# Exploring a minibinder for a DUF2190 protein

The target is a DUF2190 domain-containing protein from Enterobacterales.

Target sequence: MNIPVLTTAHKVEAVVLPRQLVTHGTVTDEIVPAADGSKLIIGVTTIIGSAIGEAADVIRYGLAPVKYGADITAGQPLTADAEGRAVPAAAGNFYIGFAEYAGAEDDLGSVWIAPGQLAAAAAGG

Starting binder: SRKNNLRIMPVAMLDMAGINDKELKKRIKELFGDPNLDVSDKEDKKKVQKLFDEIVEKVEKALPNKENMPDFDEEFYNKIKKQFHDMMKKAS

The two are predicted to dock like this:
């Protein structure tokens, strides 16, 4: 199910794919594909890819279709892999939200967008 | 970055053509995962160009059946082909 509540438009600094997780680029209001969970993930692109220098619409709130990058179970917090696909978040990762339903790698999945960050793993103790 | 864009473009081409070629995706990941890969280097540039050409050939051999490719965006495909070429030219 796709119920976008807020969609914003951003110029892309790199090629952006459909249904891809995105993050801030180097210029204000510009975006790139997310590549890991090391920084905030701001949303999911729509059904249209964007070449460098074009604008992409980004779903910021709601239920967003997103390409899965691994086996996912419902309710898992999701972060980005190197291709901007949604994968289970690890300790310390920023996540875009929680899986709405289960799926497999390369499936068109769904994320309830609720950005946050998982606690870091406890050090040696 | 230029290296990351040169990696993403062939992935996008395969994806929009509906080509699920895990070996080709593995080769992309291995080539661009090499920390010593320098796209300004003449030999590394040839490796990158060769892999891209193989992917273009595979996609374009499949194009006679593009009516069975509902996600194929010819305008987007041609734009990223051009941007790849422009980036490879600048890398020299």
């Amino acid at each position: 199910m796709n119920i976008p509540v807020l969609t914003t438009a951003h110029k892309v600094e790199a090629v952006v794919l459909p249904r891809q997780l995105v993050t801030h680029g180097t210029v204000t209001d510009e975006i790139v594909p997310a590549a890991d969970g090391s920084k905030l993930i701001i949303g999911v692109t729509t059904i249209i890819g964007s070449a460098i220098g074009e604008a992409a619409d980004v779903i910021r709130y709601g239920l967003a279709p997103v390409k899965y990058g691994a086996d996912i179970t419902a309710g898992q917090p999701l972060t980005a892999d190197a291709e901007g696909r949604a994968v289970p978040a690890a300790a310390g990762n920023f996540y875009i939200g929680f899986a709405e339903y289960a799926g497999a790698e390369d499936d068109l999945g769904s994320v309830w967008i609720a950005p946050g960050q998982l606690a870091a793993a406890a050090a040696g103790g | 970055s230029r290296k990351n864009n040169l990696r993403i473009m062939p992935v996008a081409m395969l994806d929009m053509a509906g080509i699920n070629d895990k070996e080709l995706k593995k080769r992309i990941k291995e080539l661009f995962g090499d920390p010593n890969l320098d796209v300004s280097d003449k030999e590394d540039k040839k490796k990158v160009q060769k892999l891209f050409d193989e992917i273009v050939e595979k996609v374009e051999k499949a194009l006679p059946n593009k009516e069975n490719m509902p996600d194929f965006d010819e305008e987007f495909y041609n734009k990223i082909k051009k941007q790849f070429h422009d980036m490879m030219k600048k890398a020299s």

All structures and binding effects described here are computed predictions, and none has been measured.

## Helices 1 and 4 at the target's loops

Q: The binder's Asn5 rests against target Ala14 and Ile52 and hydrogen-bonds to the Val15 backbone. What follows from changing asparagine 5 to tyrosine?

A: Predicted binding is essentially unchanged, so the starting design remains the parent sequence, the best so far. Tyr5 touches Val15 and Ile52 without the hydrogen bond. New backbone bonds from binder Arg7 to target Pro33 and Ala34 may offset the loss.

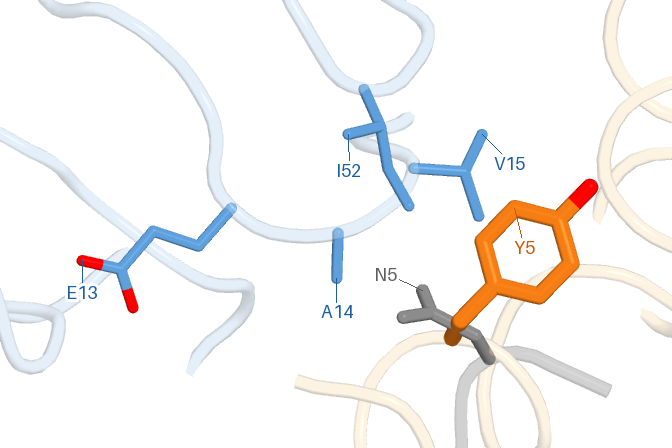
Asparagine 5 to tyrosine near target Glu13, Ala14, Val15 and Ile52, with the old side chain gray, the new orange and the target blue. Only one of the repeated predictions is pictured each time, with dashes for its possible hydrogen bonds; a bond that most other predictions lack is treated as absent in the text.

Q: Binder Ile8 touches target Val15 and Pro33, while binder Gln83 contacts target Ile52 and hydrogen-bonds to its backbone. What about isoleucine 8 to threonine with glutamine 83 to valine?

A: The pair is predicted to impair binding severely, and no reliable complex emerges. Valine cannot make glutamine's side-chain hydrogen bond, but either change could be responsible.

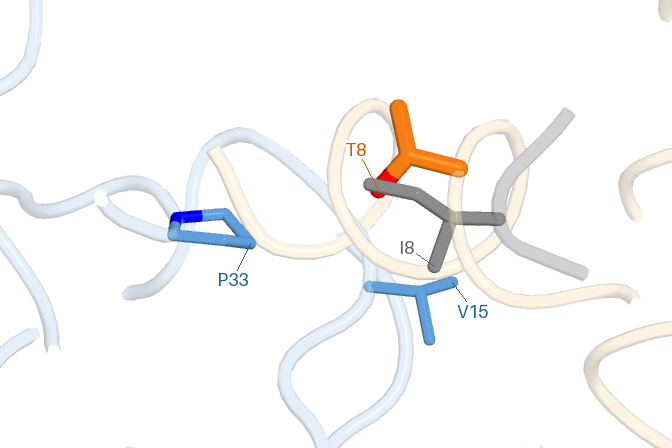
Isoleucine 8 to threonine, overlaid on the parent's pose, near target Val15 and Pro33.

Q: Suppose the changes are isoleucine 8 to asparagine, again at target Val15 and Pro33, and alanine 62 to lysine, at a site without steady target contact?

A: This variant is predicted to improve binding and becomes the parent sequence. Asn8 only grazes Ala14, Val15 and Pro33, and Lys62 makes no lasting contact. The contacts do not explain the gain, though position 8 apparently need not be hydrophobic.

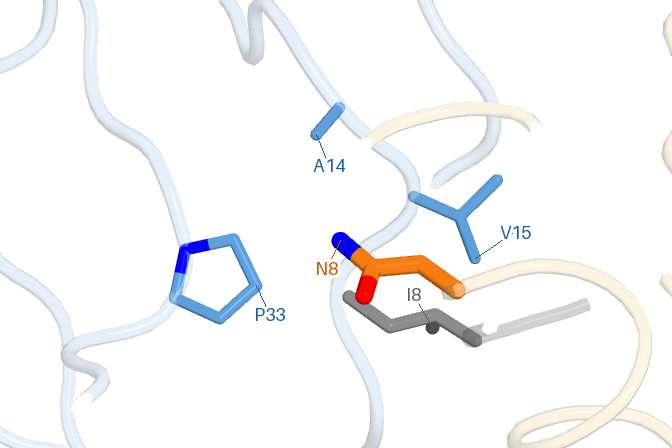
Isoleucine 8 to asparagine beside target Ala14, Val15 and Pro33.

Q: Binder Ala12 meets target Leu17, and binder Phe76 covers target Val15, Gly49, Ser50 and Ala51. How does alanine 12 to tyrosine with phenylalanine 76 to isoleucine fare?

A: The model predicts greatly impaired binding and finds no dependable pose. Tyrosine may crowd Leu17, or isoleucine, branched near its backbone, may fit the loop poorly.

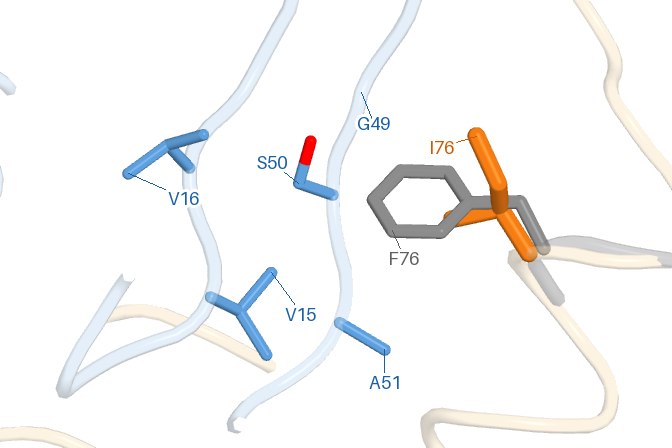
Phenylalanine 76 to isoleucine, overlaid on the parent's pose, near target Val15 and Gly49 to Ala51.

## Charged contacts and the neighboring loops

Q: In helix 2, binder Lys25 forms a salt bridge with target Glu83 but lies near the like charge of Arg85. What does lysine 25 to valine do?

A: It is predicted to impair binding. Val25 has no steady contact with the target, suggesting that the salt bridge outweighs the repulsion.

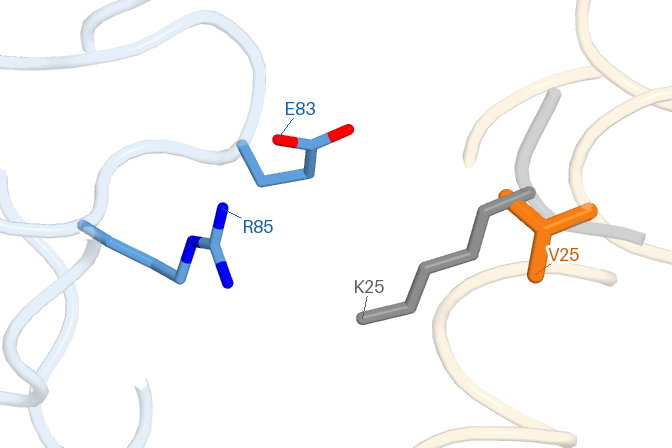
Lysine 25 to valine near target Glu83 and Arg85.

Q: Binder Asn5 now bonds to the target's Glu13 backbone and touches Ala14 and Ile52; binder Phe76 still spans Val15 and Gly49 to Ala51. What about asparagine 5 to leucine with phenylalanine 76 to methionine?

A: Together they are predicted to impair binding. Leu5 retains only Ala14, and Met76 only Gly49 and Ser50. Both the missing hydrogen bond and the thinner packing could contribute.

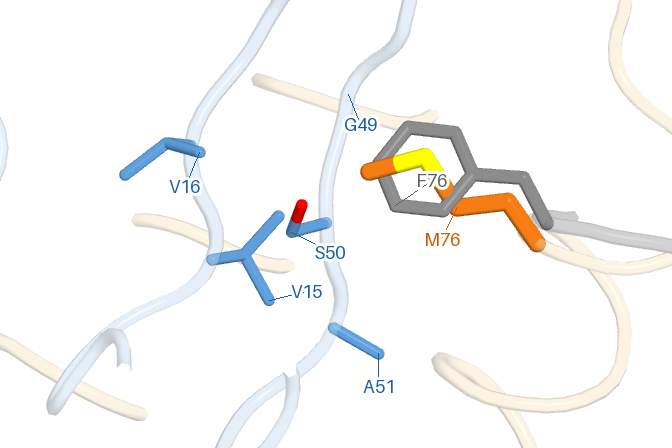
Phenylalanine 76 to methionine near target Val15 and Gly49 to Ala51.

Q: With binder Asn5 bonded to target Glu13, how does asparagine 5 to tyrosine behave in this parent sequence?

A: Here it is predicted to impair binding. Tyr5 keeps Ala14 and Ile52 but loses the Glu13 bond, and binder Ala12 leaves target Leu17. A new bond from binder Asn8 to the target's Val15 backbone seems insufficient compensation.

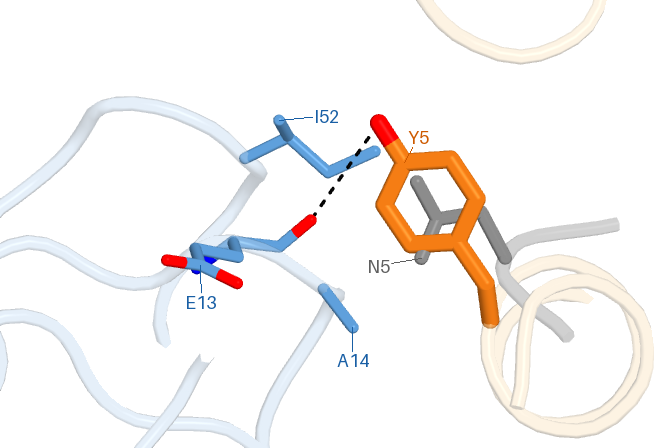
Asparagine 5 to tyrosine beside target Glu13, Ala14 and Ile52.

Q: Binder Asp15 touches target Leu17 and forms a salt bridge with Lys67. What happens on reversing its charge, with aspartate 15 to arginine?

A: The reversal is predicted to improve binding and is carried forward. Arg15 lies along Leu17 and Lys67 and hydrogen-bonds to the target's Pro18 backbone. That added reach probably outweighs having two positive charges close together.

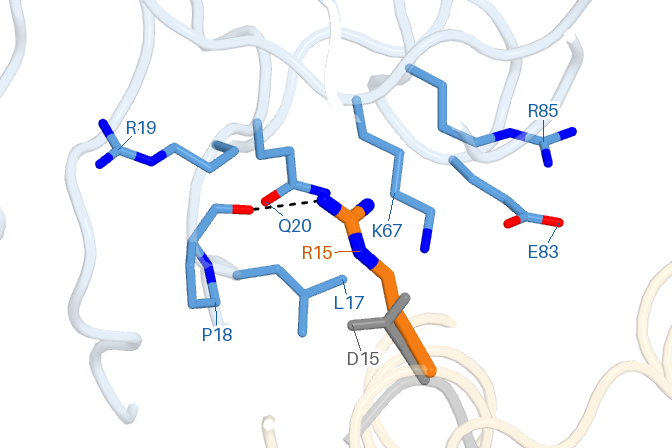
Aspartate 15 to arginine among target Leu17, Pro18, Lys67, Glu83 and Arg85.

## Helix 4 along target Gly49 to Glu54

Q: Binder Gln83 contacts target Ala51 and Ile52 and bonds to the Ile52 backbone. What is the effect of glutamine 83 to methionine?

A: This single change is predicted to impair binding sharply. Met83 keeps both packing partners and adds Val15, but the hydrogen bond disappears, as does binder Asn5's bond to target Glu13. Extra hydrophobic contact appears a poor substitute for these polar anchors.

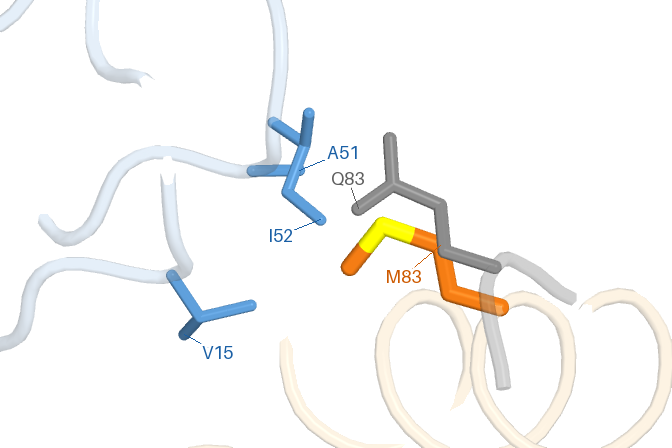
Glutamine 83 to methionine beside target Val15, Ala51 and Ile52.

Q: Binder Phe76 lies over target Val15 and Gly49 to Ala51. How does phenylalanine 76 to tryptophan compare?

A: Predicted binding is heavily impaired, and the binder's placement becomes uncertain. The larger ring may be too bulky for this stretch of loop.

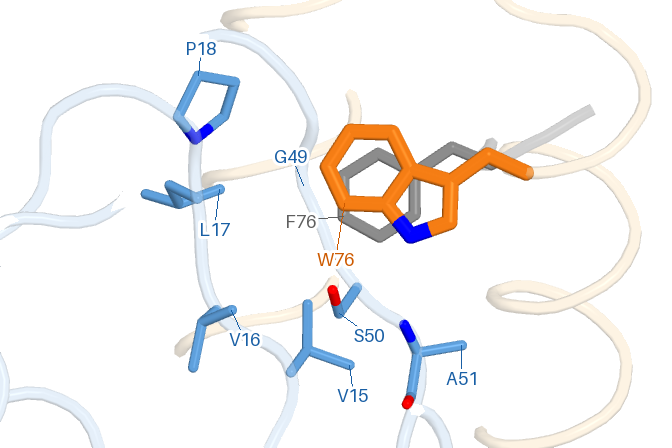
Phenylalanine 76 to tryptophan near target Val15 to Pro18 and Gly49 to Ala51.

Q: Binder Asn8 brushes target Ala14 and Pro33, and binder Gln83 holds the target's Ile52 backbone. What comes of asparagine 8 to lysine with glutamine 83 to histidine?

A: The combination is predicted to impair binding greatly, leaving no trustworthy pose. Histidine may be too rigid to reproduce glutamine's bond, although Lys8 could also be responsible.

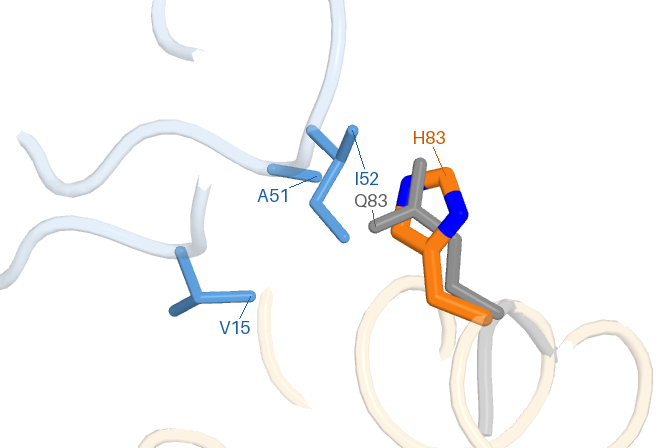
Glutamine 83 to histidine, overlaid on the parent's pose, near target Val15, Ala51 and Ile52.

Q: Binder Arg7 only skims target Ala82. What if arginine 7 to histidine accompanies phenylalanine 76 to tryptophan, over the target's Gly49 loop?

A: This variant is predicted to impair binding severely. His7 makes no steady contact, while Trp76 keeps Gly49 to Ala51 and trades Val15 for Leu17 and Pro18. Tryptophan alone was similarly costly, making it the likelier cause.

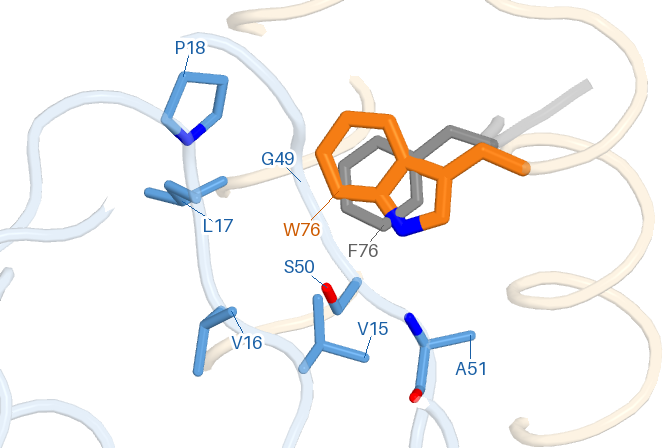
Phenylalanine 76 to tryptophan beside target Leu17, Pro18 and Gly49 to Ala51.

Q: Binder Lys79 rests on target Ala51 and forms a salt bridge with Glu54. How does lysine 79 to tyrosine fare with arginine 7 to valine, near target Ala82?

A: A large impairment of binding is predicted, with no well-defined complex. Losing the Glu54 charge pair is a plausible cause, but neither change is tested alone.

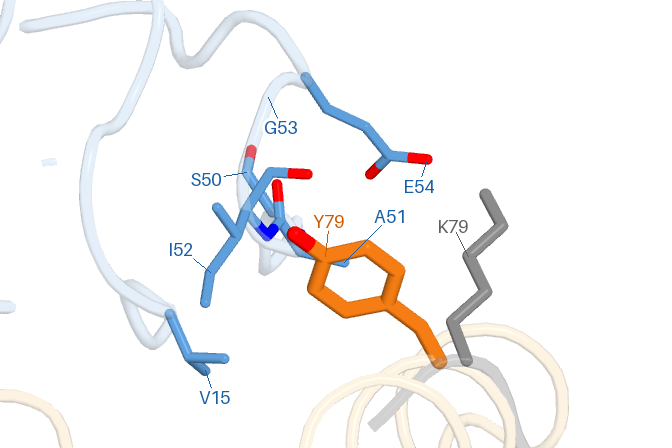
Lysine 79 to tyrosine, overlaid on the parent's pose, near target Ala51, Ile52 and Glu54.

## Helix 1, the following loop and their surroundings

Q: Binder Asn5 still bonds to target Glu13 and touches Ala14 and Ile52. What does asparagine 5 to phenylalanine bring?

A: It is predicted to impair binding. Phe5 leans on Glu13 and Ala14 but gives up Ile52 and the hydrogen bond, again suggesting that a polar amide suits this site.

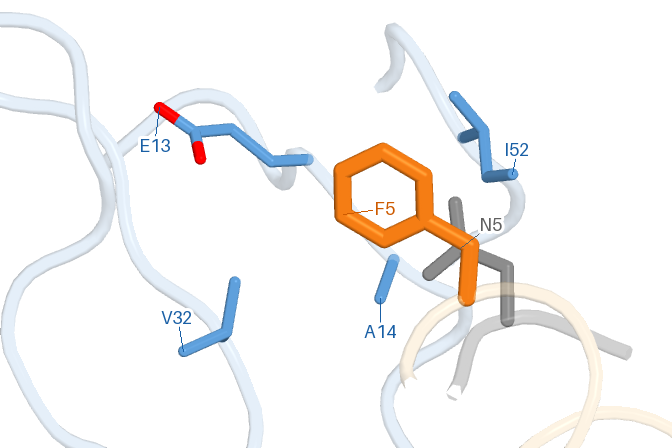
Asparagine 5 to phenylalanine near target Glu13, Ala14, Val32 and Ile52.

Q: The binder's loop residue Asn20 just reaches target Asp106. What about asparagine 20 to arginine with glutamine 83 to histidine, at the bond to target Ile52?

A: Binding is predicted to be strongly impaired, and the pose is unreliable. Every variant replacing binder Gln83 has fared badly, which casts suspicion on histidine without clearing Arg20.

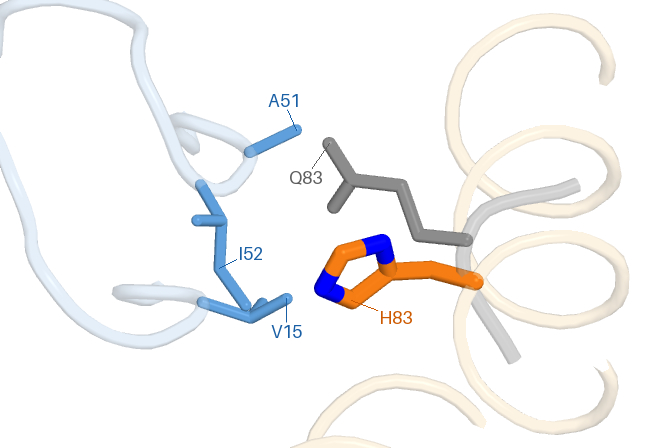
Glutamine 83 to histidine near target Val15, Ala51 and Ile52.

Q: What about asparagine 20 to lysine, near target Asp106, with phenylalanine 76 to leucine, over target Val15 and Gly49 to Ala51?

A: The pair is predicted to improve binding and becomes the parent sequence. Lys20 forms a salt bridge with Asp106, Leu76 keeps Gly49 to Ala51 but releases Val15, and binder Asn8 bonds to the Val15 backbone. The new charge pair may help, though the two changes share the credit.

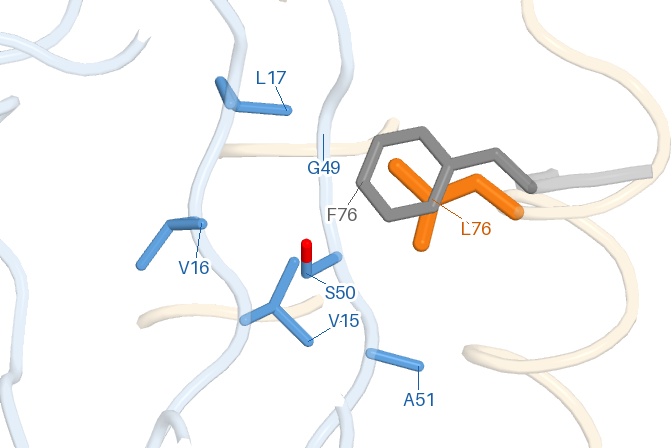
Phenylalanine 76 to leucine near target Val15 and Gly49 to Ala51.

Q: Binder Asn5 contacts target Glu13, Ala14 and Ile52, whereas binder Glu74 has no steady partner. What follows from asparagine 5 to glutamine with glutamate 74 to proline?

A: Little change in binding is predicted, and the parent sequence stays. Gln5 preserves the Glu13 bond and Ile52 contact, probably because it retains an amide. Pro74 makes no steady contact, and binder Asn8 loses its bond to target Val15.

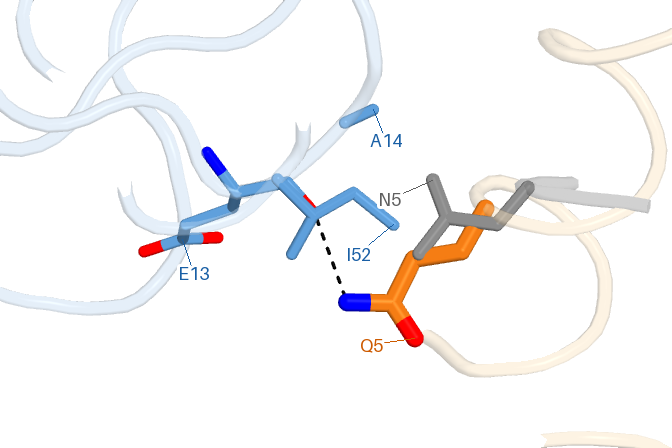
Asparagine 5 to glutamine beside target Glu13, Ala14 and Ile52.

Q: Binder Glu23, in helix 2, has no lasting target contact. What does glutamate 23 to aspartate do?

A: Predicted binding stays about level, so the change is not kept. Asp23 retains the charge and likewise lacks a partner. Binder Arg15 trades its bond to target Pro18 for a salt bridge with target Glu83, with no apparent net gain.

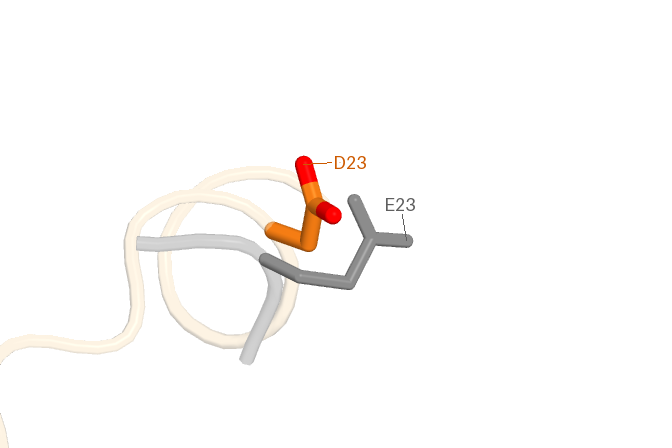
Glutamate 23 to aspartate, with no target residue close enough to draw.

## The whole interface

The best design carries isoleucine 8 to asparagine, aspartate 15 to arginine, asparagine 20 to lysine, alanine 62 to lysine and phenylalanine 76 to leucine. It is predicted to bind far better than the starting design, with a confidently modelled interface.

Final binder: SRKNNLRNMPVAMLRMAGIKDKELKKRIKELFGDPNLDVSDKEDKKKVQKLFDEIVEKVEKKLPNKENMPDFDEELYNKIKKQFHDMMKKAS

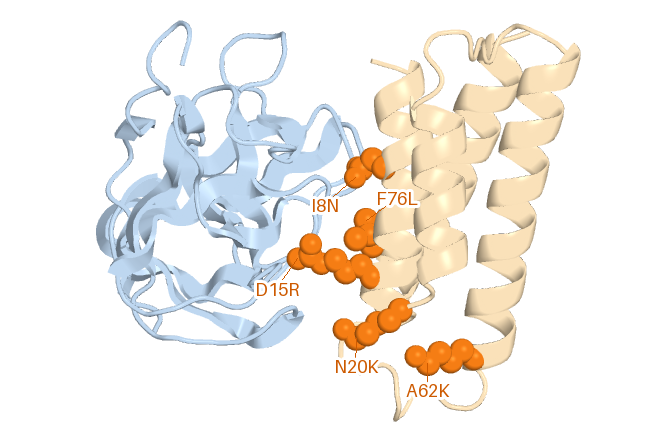
The final complex, with the target pale blue, the binder pale orange and side chains that differ from the start as orange spheres.

The predictions favor amides that bond to the target's loop backbone: above all binder Gln83 at Ile52, along with Asn5 (or glutamine) at Glu13 and Asn8 at Val15. They also favor long, positive side chains, with binder Arg15 reaching target Pro18, and Lys20, Lys25 and Lys79 pairing with target Asp106, Glu83 and Glu54, respectively. Lys20 and Lys79 were only assessed alongside other changes.

Modest hydrophobic contacts complete the modelled interface: binder Leu76 over target Gly49 to Ala51, Ala12 on Leu17, Ile80 on Val15 and Met9 on Ile52. The predictions argue against tryptophan at binder position 76, removing the charge at 25, and trading the amides at 5 or 83 for hydrophobic bulk.